# A helical minibinder against phospholipase A2 PC17

Target, basic phospholipase A2 PC17 from Laticauda laticaudata: NLIQFTYLIECANKGRRTSFNYADYGCYCGIGGSGTPVDKLDRCCKTHDECYAQAEKKGCYPKLTMYNYYCGEGGPYCNSKTECQRFVCDCDVRAADCFARYPYNNKNYNINTSKRCK

Starting minibinder, 92 residues: GLEEVRRLAREAGRVFVEMVEIYNERPGDEEALREIARKARRLKELMLQMLRNPSLREFVAREKEAENAAGSASPEMRALGGATLAAKSLLR

The two are predicted to dock like this:
């Protein structure tokens, strides 16, 4: 679920950033959207949105599903067993790792999506 | 002010935790899904009120500083983080 996702984000970022940083970034982070992603971090969010859409097509509830995960030295890992739990956990781990890989540009926080995300 | 944003944030986090609990206790139950839908509408209202408040940016900045000093987010702030991420489709 999205509370667990906040822990995965922190795990991958080693505590440098929280879910608030990613709740309204670019065209796709926090606000599902449209247009061209503004940077590589925004592409991570678009991919995550698409992963959640796939989960929903399968009958999963990615925002609410509880899964099992682990925060290790190399970052977050999934230990979930059901199809939905594993699929959703994998979506979240890939996004958390992606977020940690790319720079965070403060200018892309809280942009005017109705003008810039066509 | 800051106190109003803090109050709204606590309530938004609480509402989202309730949605998570209801779903995982009764997955696929139609009544549970209707309860979740009502709470999602409440969550949307709370998030709109926070977004209109000029103190929101200051609140977020202060919470980031507190989390850095403490080394982790509080359970309340993690619930709010989840609620914020959940509300994105409700606001567009």
């Amino acid at each position: 679920n999205l509370i667990q996702f906040t822990y995965l984000i922190e795990c991958a970022n080693k505590g440098r950033r929280t879910s608030f940083n990613y709740a309204d970034y670019g065209c796709y982070c926090g606000i599902g959207g449209s247009g061209t992603p503004v940077d590589k971090l925004d592409r991570c969010c678009k991919t995550h949105d698409e992963c959640y859409a796939q989960a929903e097509k399968k009958g999963c509830y990615p925002k609410l599903t509880m899964y099992n995960y682990y925060c290790g030295e190399g970052g977050p890992y999934c230990n979930s067993k059901t199809e939905c739990q594993r699929f959703v956990c994998d979506c979240d781990v890939r996004a958390a790792d992606c977020f940690a890989r790319y720079p965070y540009n403060n200018k892309n926080y809280n942009i005017n999506t109705s003008k810039r995300c066509k | 002010g800051l106190e109003e944003v803090r109050r709204l944030a606590r309530e938004a986090g609480r509402v989202f935790v309730e949605m998570v609990e209801i779903y995982n206790e009764r997955p696929g139950d139609e009544e549970a899904l209707r309860e979740i839908a009502r709470k999602a509408r409440r969550l949307k209202e709370l998030m709109l009120q926070m977004l209109r408040n000029p103190s929101l940016r200051e609140f977020v900045a202060r919470e980031k500083e507190a989390e850095n000093a403490a080394g982790s987010a509080s359970p309340e702030m993690r619930a709010l983080g989840g609620a914020t991420l959940a509300a994105k489709s409700l606001l567009r």

The site combined the target's N-terminal helix (L2, I3, T6, Y7, E10), a patch around F20, a loop from Y61 to M66, and a glycine-rich loop around I31, near the acidic D49. The binder's first two helices met the Y61–M66 loop, helix 3 reached target F20, and helix 4 stretched from target E10 to D49. All structures and binding changes described here were computed from predicted interfaces, not measured.

## 1. M19I + L80T + L85M

The variant M19I + L80T + L85M ranked lower than the starting sequence, which remained the working design. Binder M19 had rested against target L64, and L85 against target L2 and F5, while L80 grazed target F20. The new complex could not be placed reliably, so its contacts offered no explanation.

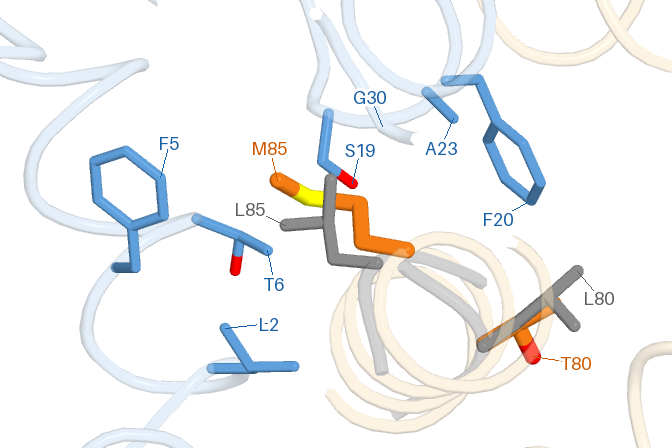
L85M and L80T near target L2, F5 and F20, with old side chains in gray, new ones in orange and target residues in blue. Dashes in these pictures mark polar contacts in a single prediction; some don't hold up in repeat predictions, and the text doesn't count them.

## 2. V60M + A73L + G81V

V60M + A73L + G81V probably ranked lower and was set aside. In helix 4, valine 81 filled space beside target T6, S19, F20 and A23. Leucine 73 reached target T18, and position 60 stayed against target F20. Binder S89 lost its hydrogen bond to target K63, which may have offset the added packing.

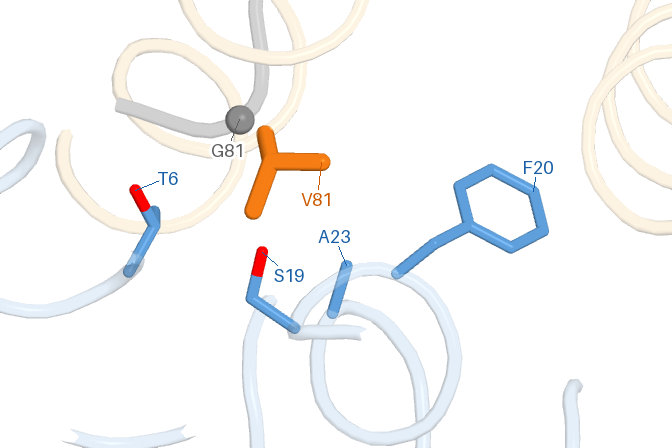
G81V among target T6, S19, F20 and A23.

## 3. G82I + A86I + R92Q

G82I + A86I + R92Q ranked higher and became the working design. Isoleucine 82 in helix 4 settled against target L2 and I3, which glycine had only skimmed. Positions 86 and 92 gave up hydrogen bonds to target K63 and T113, respectively, while binder S72 gained one to target E10. Covering nonpolar surface plausibly helped, although no mutation was isolated.

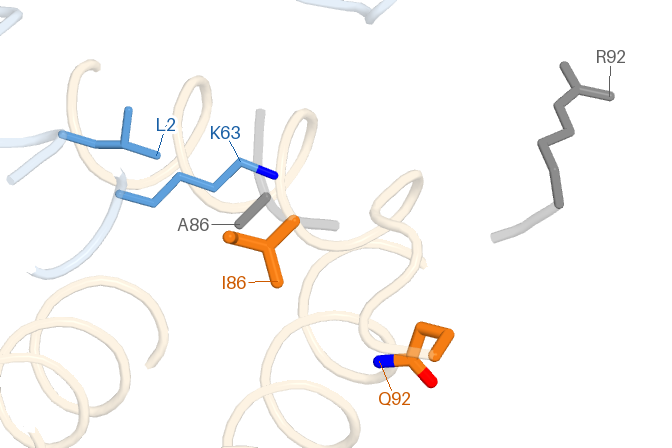
R92Q and A86I with target L2 and K63, the old binder overlaid on the new pose.

## 4. I86Y

On its own, I86Y ranked slightly higher and was carried forward. Isoleucine had made only glancing contact with target L2, whereas tyrosine lay against both L2 and K63. The broad ring probably spanned these neighbours better. Binder T84 also gained contact with target I31.

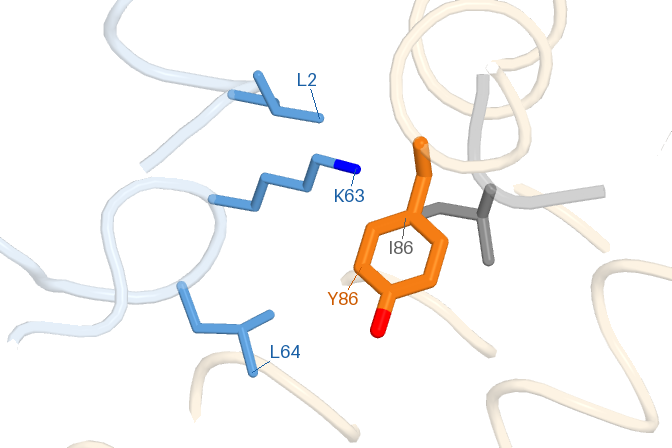
I86Y beside target L2, K63 and L64.

## 5. F16Y + V20Y + R78N

With F16Y + V20Y + R78N, the design ranked far lower. Binder R78 had formed a salt bridge with target E10, hydrogen-bonded to T6 and leaned on Y7; the shorter, neutral asparagine kept none of this. In helix 1, tyrosine 16 added hydrogen bonds to the target backbone at L2 and K63, and tyrosine 20 traded target L64 for M66. Binder N24 lost its bond to the M66 backbone. Either the missing arginine or the disturbed loop contacts could have been responsible.

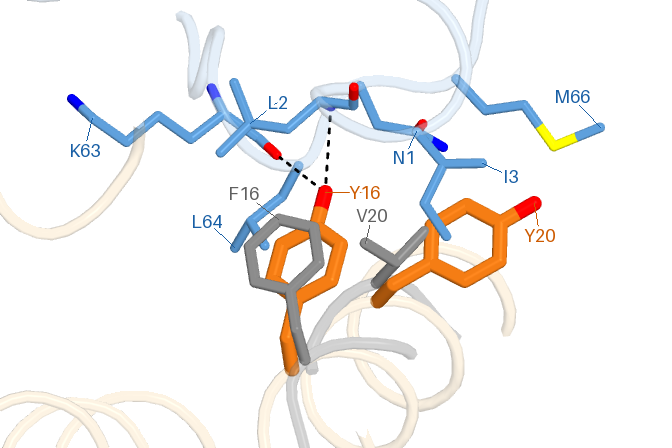
F16Y and V20Y with target N1, L2, I3, K63, L64 and M66.

## 6. Y23V + A73N + M77V

Y23V + A73N + M77V also ranked far lower than the working design. Valine 23 no longer reached target T65, and binder I36 and T84 lost target L64 and I31, respectively. Valine 77 still met target F20. Asparagine 73 hydrogen-bonded to target E10, T18 and S19, but such bonds compete with water and may not have repaid the lost packing.

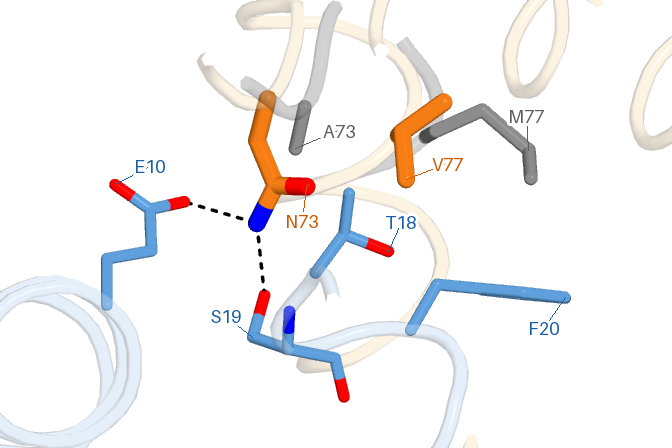
A73N and M77V near target E10, T18, S19 and F20.

## 7. K88R

K88R left the ranking about level and was not adopted. In helix 4, lysine had paired with target D49 and donated hydrogen bonds to the backbone of Y28 and G30. Arginine preserved these and added a bond to target G32, while binder K64 lost target F20. Either long cation appeared to suit this pocket.

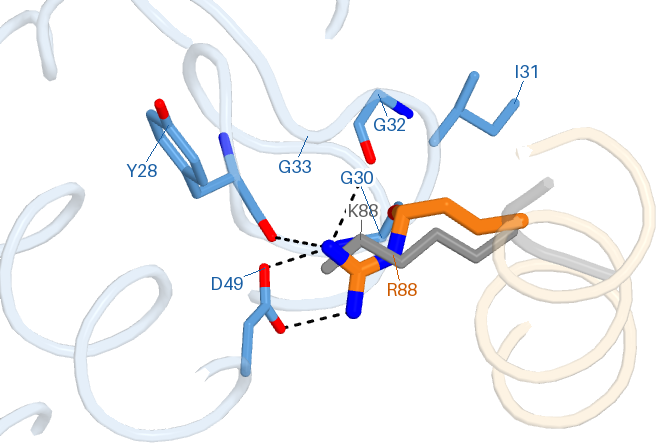
K88R beside target Y28, G30, G32 and D49.

## 8. E67G + I82A + K88R

The combination E67G + I82A + K88R ranked lower. Glycine 67 in helix 3 gave up a hydrogen bond to target T18, and alanine 82 fell short of target T6. Arginine 88 kept its salt bridge but bonded to target H48 in place of the loop backbone. Binder V60, K64 and M77 all left target F20 as F59 moved in, so the cost could not be traced to one mutation.

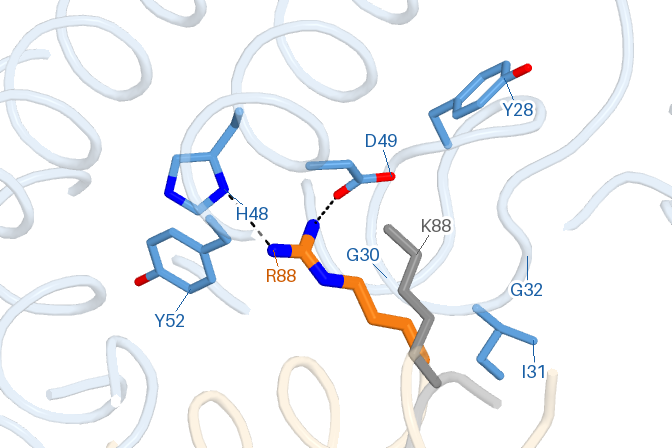
K88R with target G30, I31, H48 and D49.

## 9. A73L + I82G

A73L + I82G ranked about the same as the working design, which was retained. Glycine 82 surrendered most of the contact with the target's N-terminal helix. Leucine 73, in the loop before helix 4, met target T18 and F20 and bonded through its backbone to E10. A gain and a loss may have cancelled, or both effects may have been small.

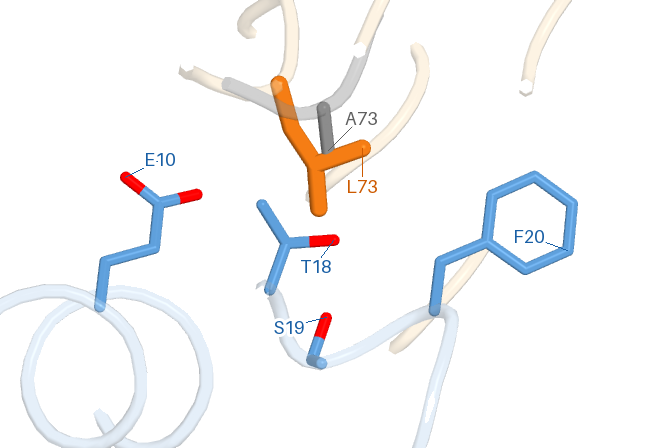
A73L near target E10, T18, S19 and F20.

## 10. M77G + T84R + Y86A

Introducing M77G + T84R + Y86A gave a variant that ranked far lower. The mutations replaced helix 4 side chains that had touched target F20, I31, L2 and K63. No dependable pose emerged, so lost packing and a helix loosened by glycine remained only possible causes.

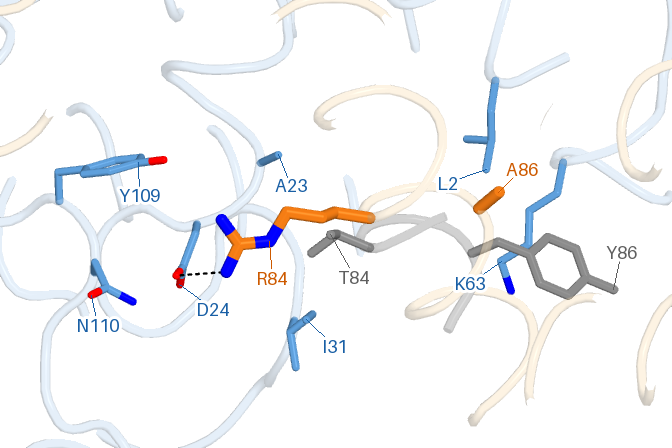
T84R and Y86A with target L2, D24, I31 and K63.

## 11. I82W + L91M

I82W + L91M ranked lower. Tryptophan 82 kept target L2 and I3 but lost T6, and methionine 91 lacked leucine's faint contact with target I31. Binder M19, L33 and I36 came away from target Y61 and L64, suggesting that the bulky ring may have shifted how the helices sat.

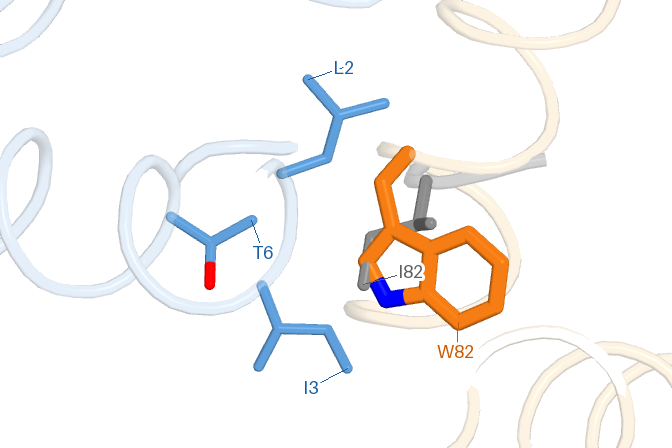
I82W against target L2, I3 and T6.

## 12. S72T + Y86A

The pair S72T + Y86A ranked lower as well. Threonine 72 hydrogen-bonded to target E10, and the backbone of alanine 86 to target K63, but the ring's packing against L2 and K63 was gone. That loss was the likelier cause, consistent with variant 4.

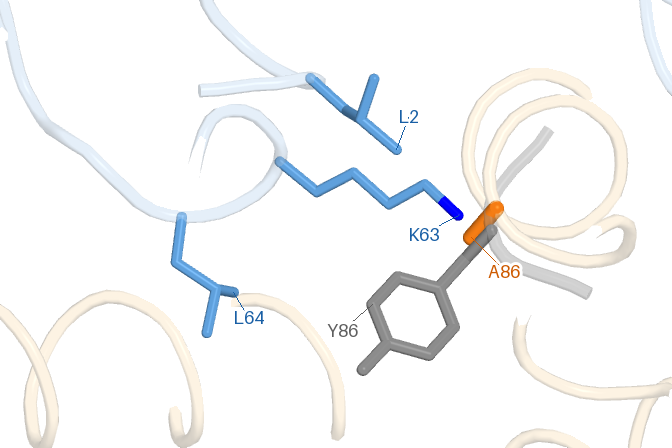
Y86A beside target L2, K63 and L64.

## 13. Y23F

As a single mutation, Y23F ranked lower. Without its hydroxyl, the helix 1 ring still contacted target Y61, L64 and T65, so its own contacts did not explain the result. The cost may have been indirect, since binder L33 and I36 in helix 2 lost touch with that loop.

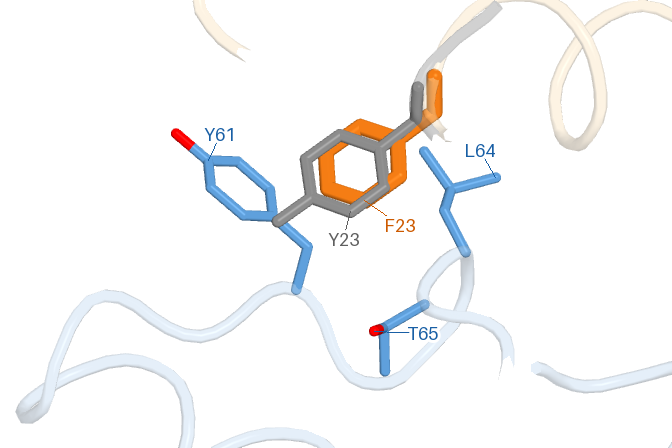
Y23F against target Y61, L64 and T65.

## 14. L56Y + E67G + G81V

L56Y + E67G + G81V ranked higher, and all three mutations entered the working design. Valine 81 fitted against target S19, F20 and A23, where glycine had offered little. Tyrosine 56 made no lasting target contact, and glycine 67 lost the bond to target T18, although binder N68 gained one to target N21. Filling the space at 81 was a plausible source of the gain, but variant 2 suggested that any benefit depended on context.

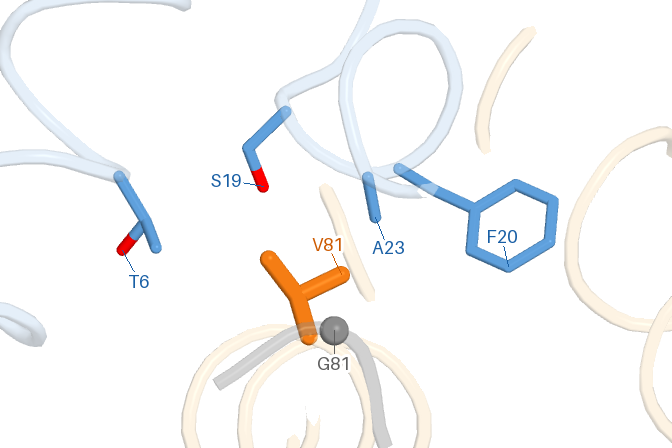
G81V with target T6, S19, F20 and A23.

## 15. Y23F + A73L

Y23F + A73L ranked slightly higher and was kept. Leucine 73 turned a marginal contact with target T18 into close packing, and phenylalanine 23 retained tyrosine's partners. Because Y23F alone had ranked lower, leucine was the likelier contributor, though the background had since changed.

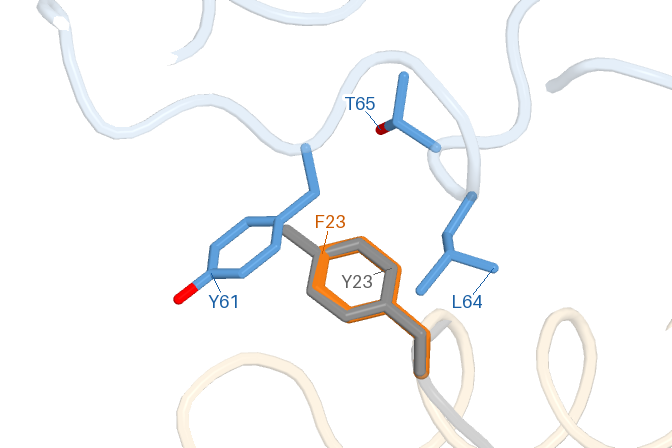
Y23F beside target Y61, L64 and T65.

## The resulting design and what the target favors

Variant 15 was the best overall and ranked far higher than the start in predicted binding. It carried Y23F + L56Y + E67G + A73L + G81V + G82I + A86Y + R92Q.

Final sequence: GLEEVRRLAREAGRVFVEMVEIFNERPGDEEALREIARKARRLKELMLQMLRNPSYREFVAREKEAGNAAGSLSPEMRALVIATLYAKSLLQ

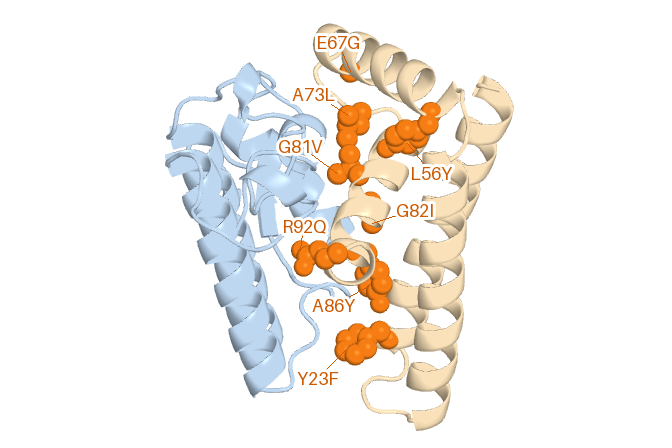
The final complex, with the target in pale blue, the binder in pale orange and side chains that differ from the start as orange spheres.

The predictions favored a helix 4 with a nonpolar middle between two positive charges. Binder R78 paired with target E10, and lysine or arginine at 88 met target D49 and the nearby loop backbone. Between them, the best design placed M77 and V81 against target F20, I82 against target L2 and I3, L85 against L2, and an aromatic ring at 86 across target L2 and K63. On helix 1, binder F16, M19 and a ring at 23 surrounded target L64, while N24 bonded to that loop's backbone. Leucine at 73 appeared to offer a modest benefit that depended on context.

The predictions disfavored variants that shortened binder residues 23, 77, 78 or 86, or put tryptophan at 82, although most of that evidence came from combined mutations. Extra hydrogen bonds did not rescue those variants. The modelled preference was for side chains sized to the target's nonpolar surface, with both salt bridges intact.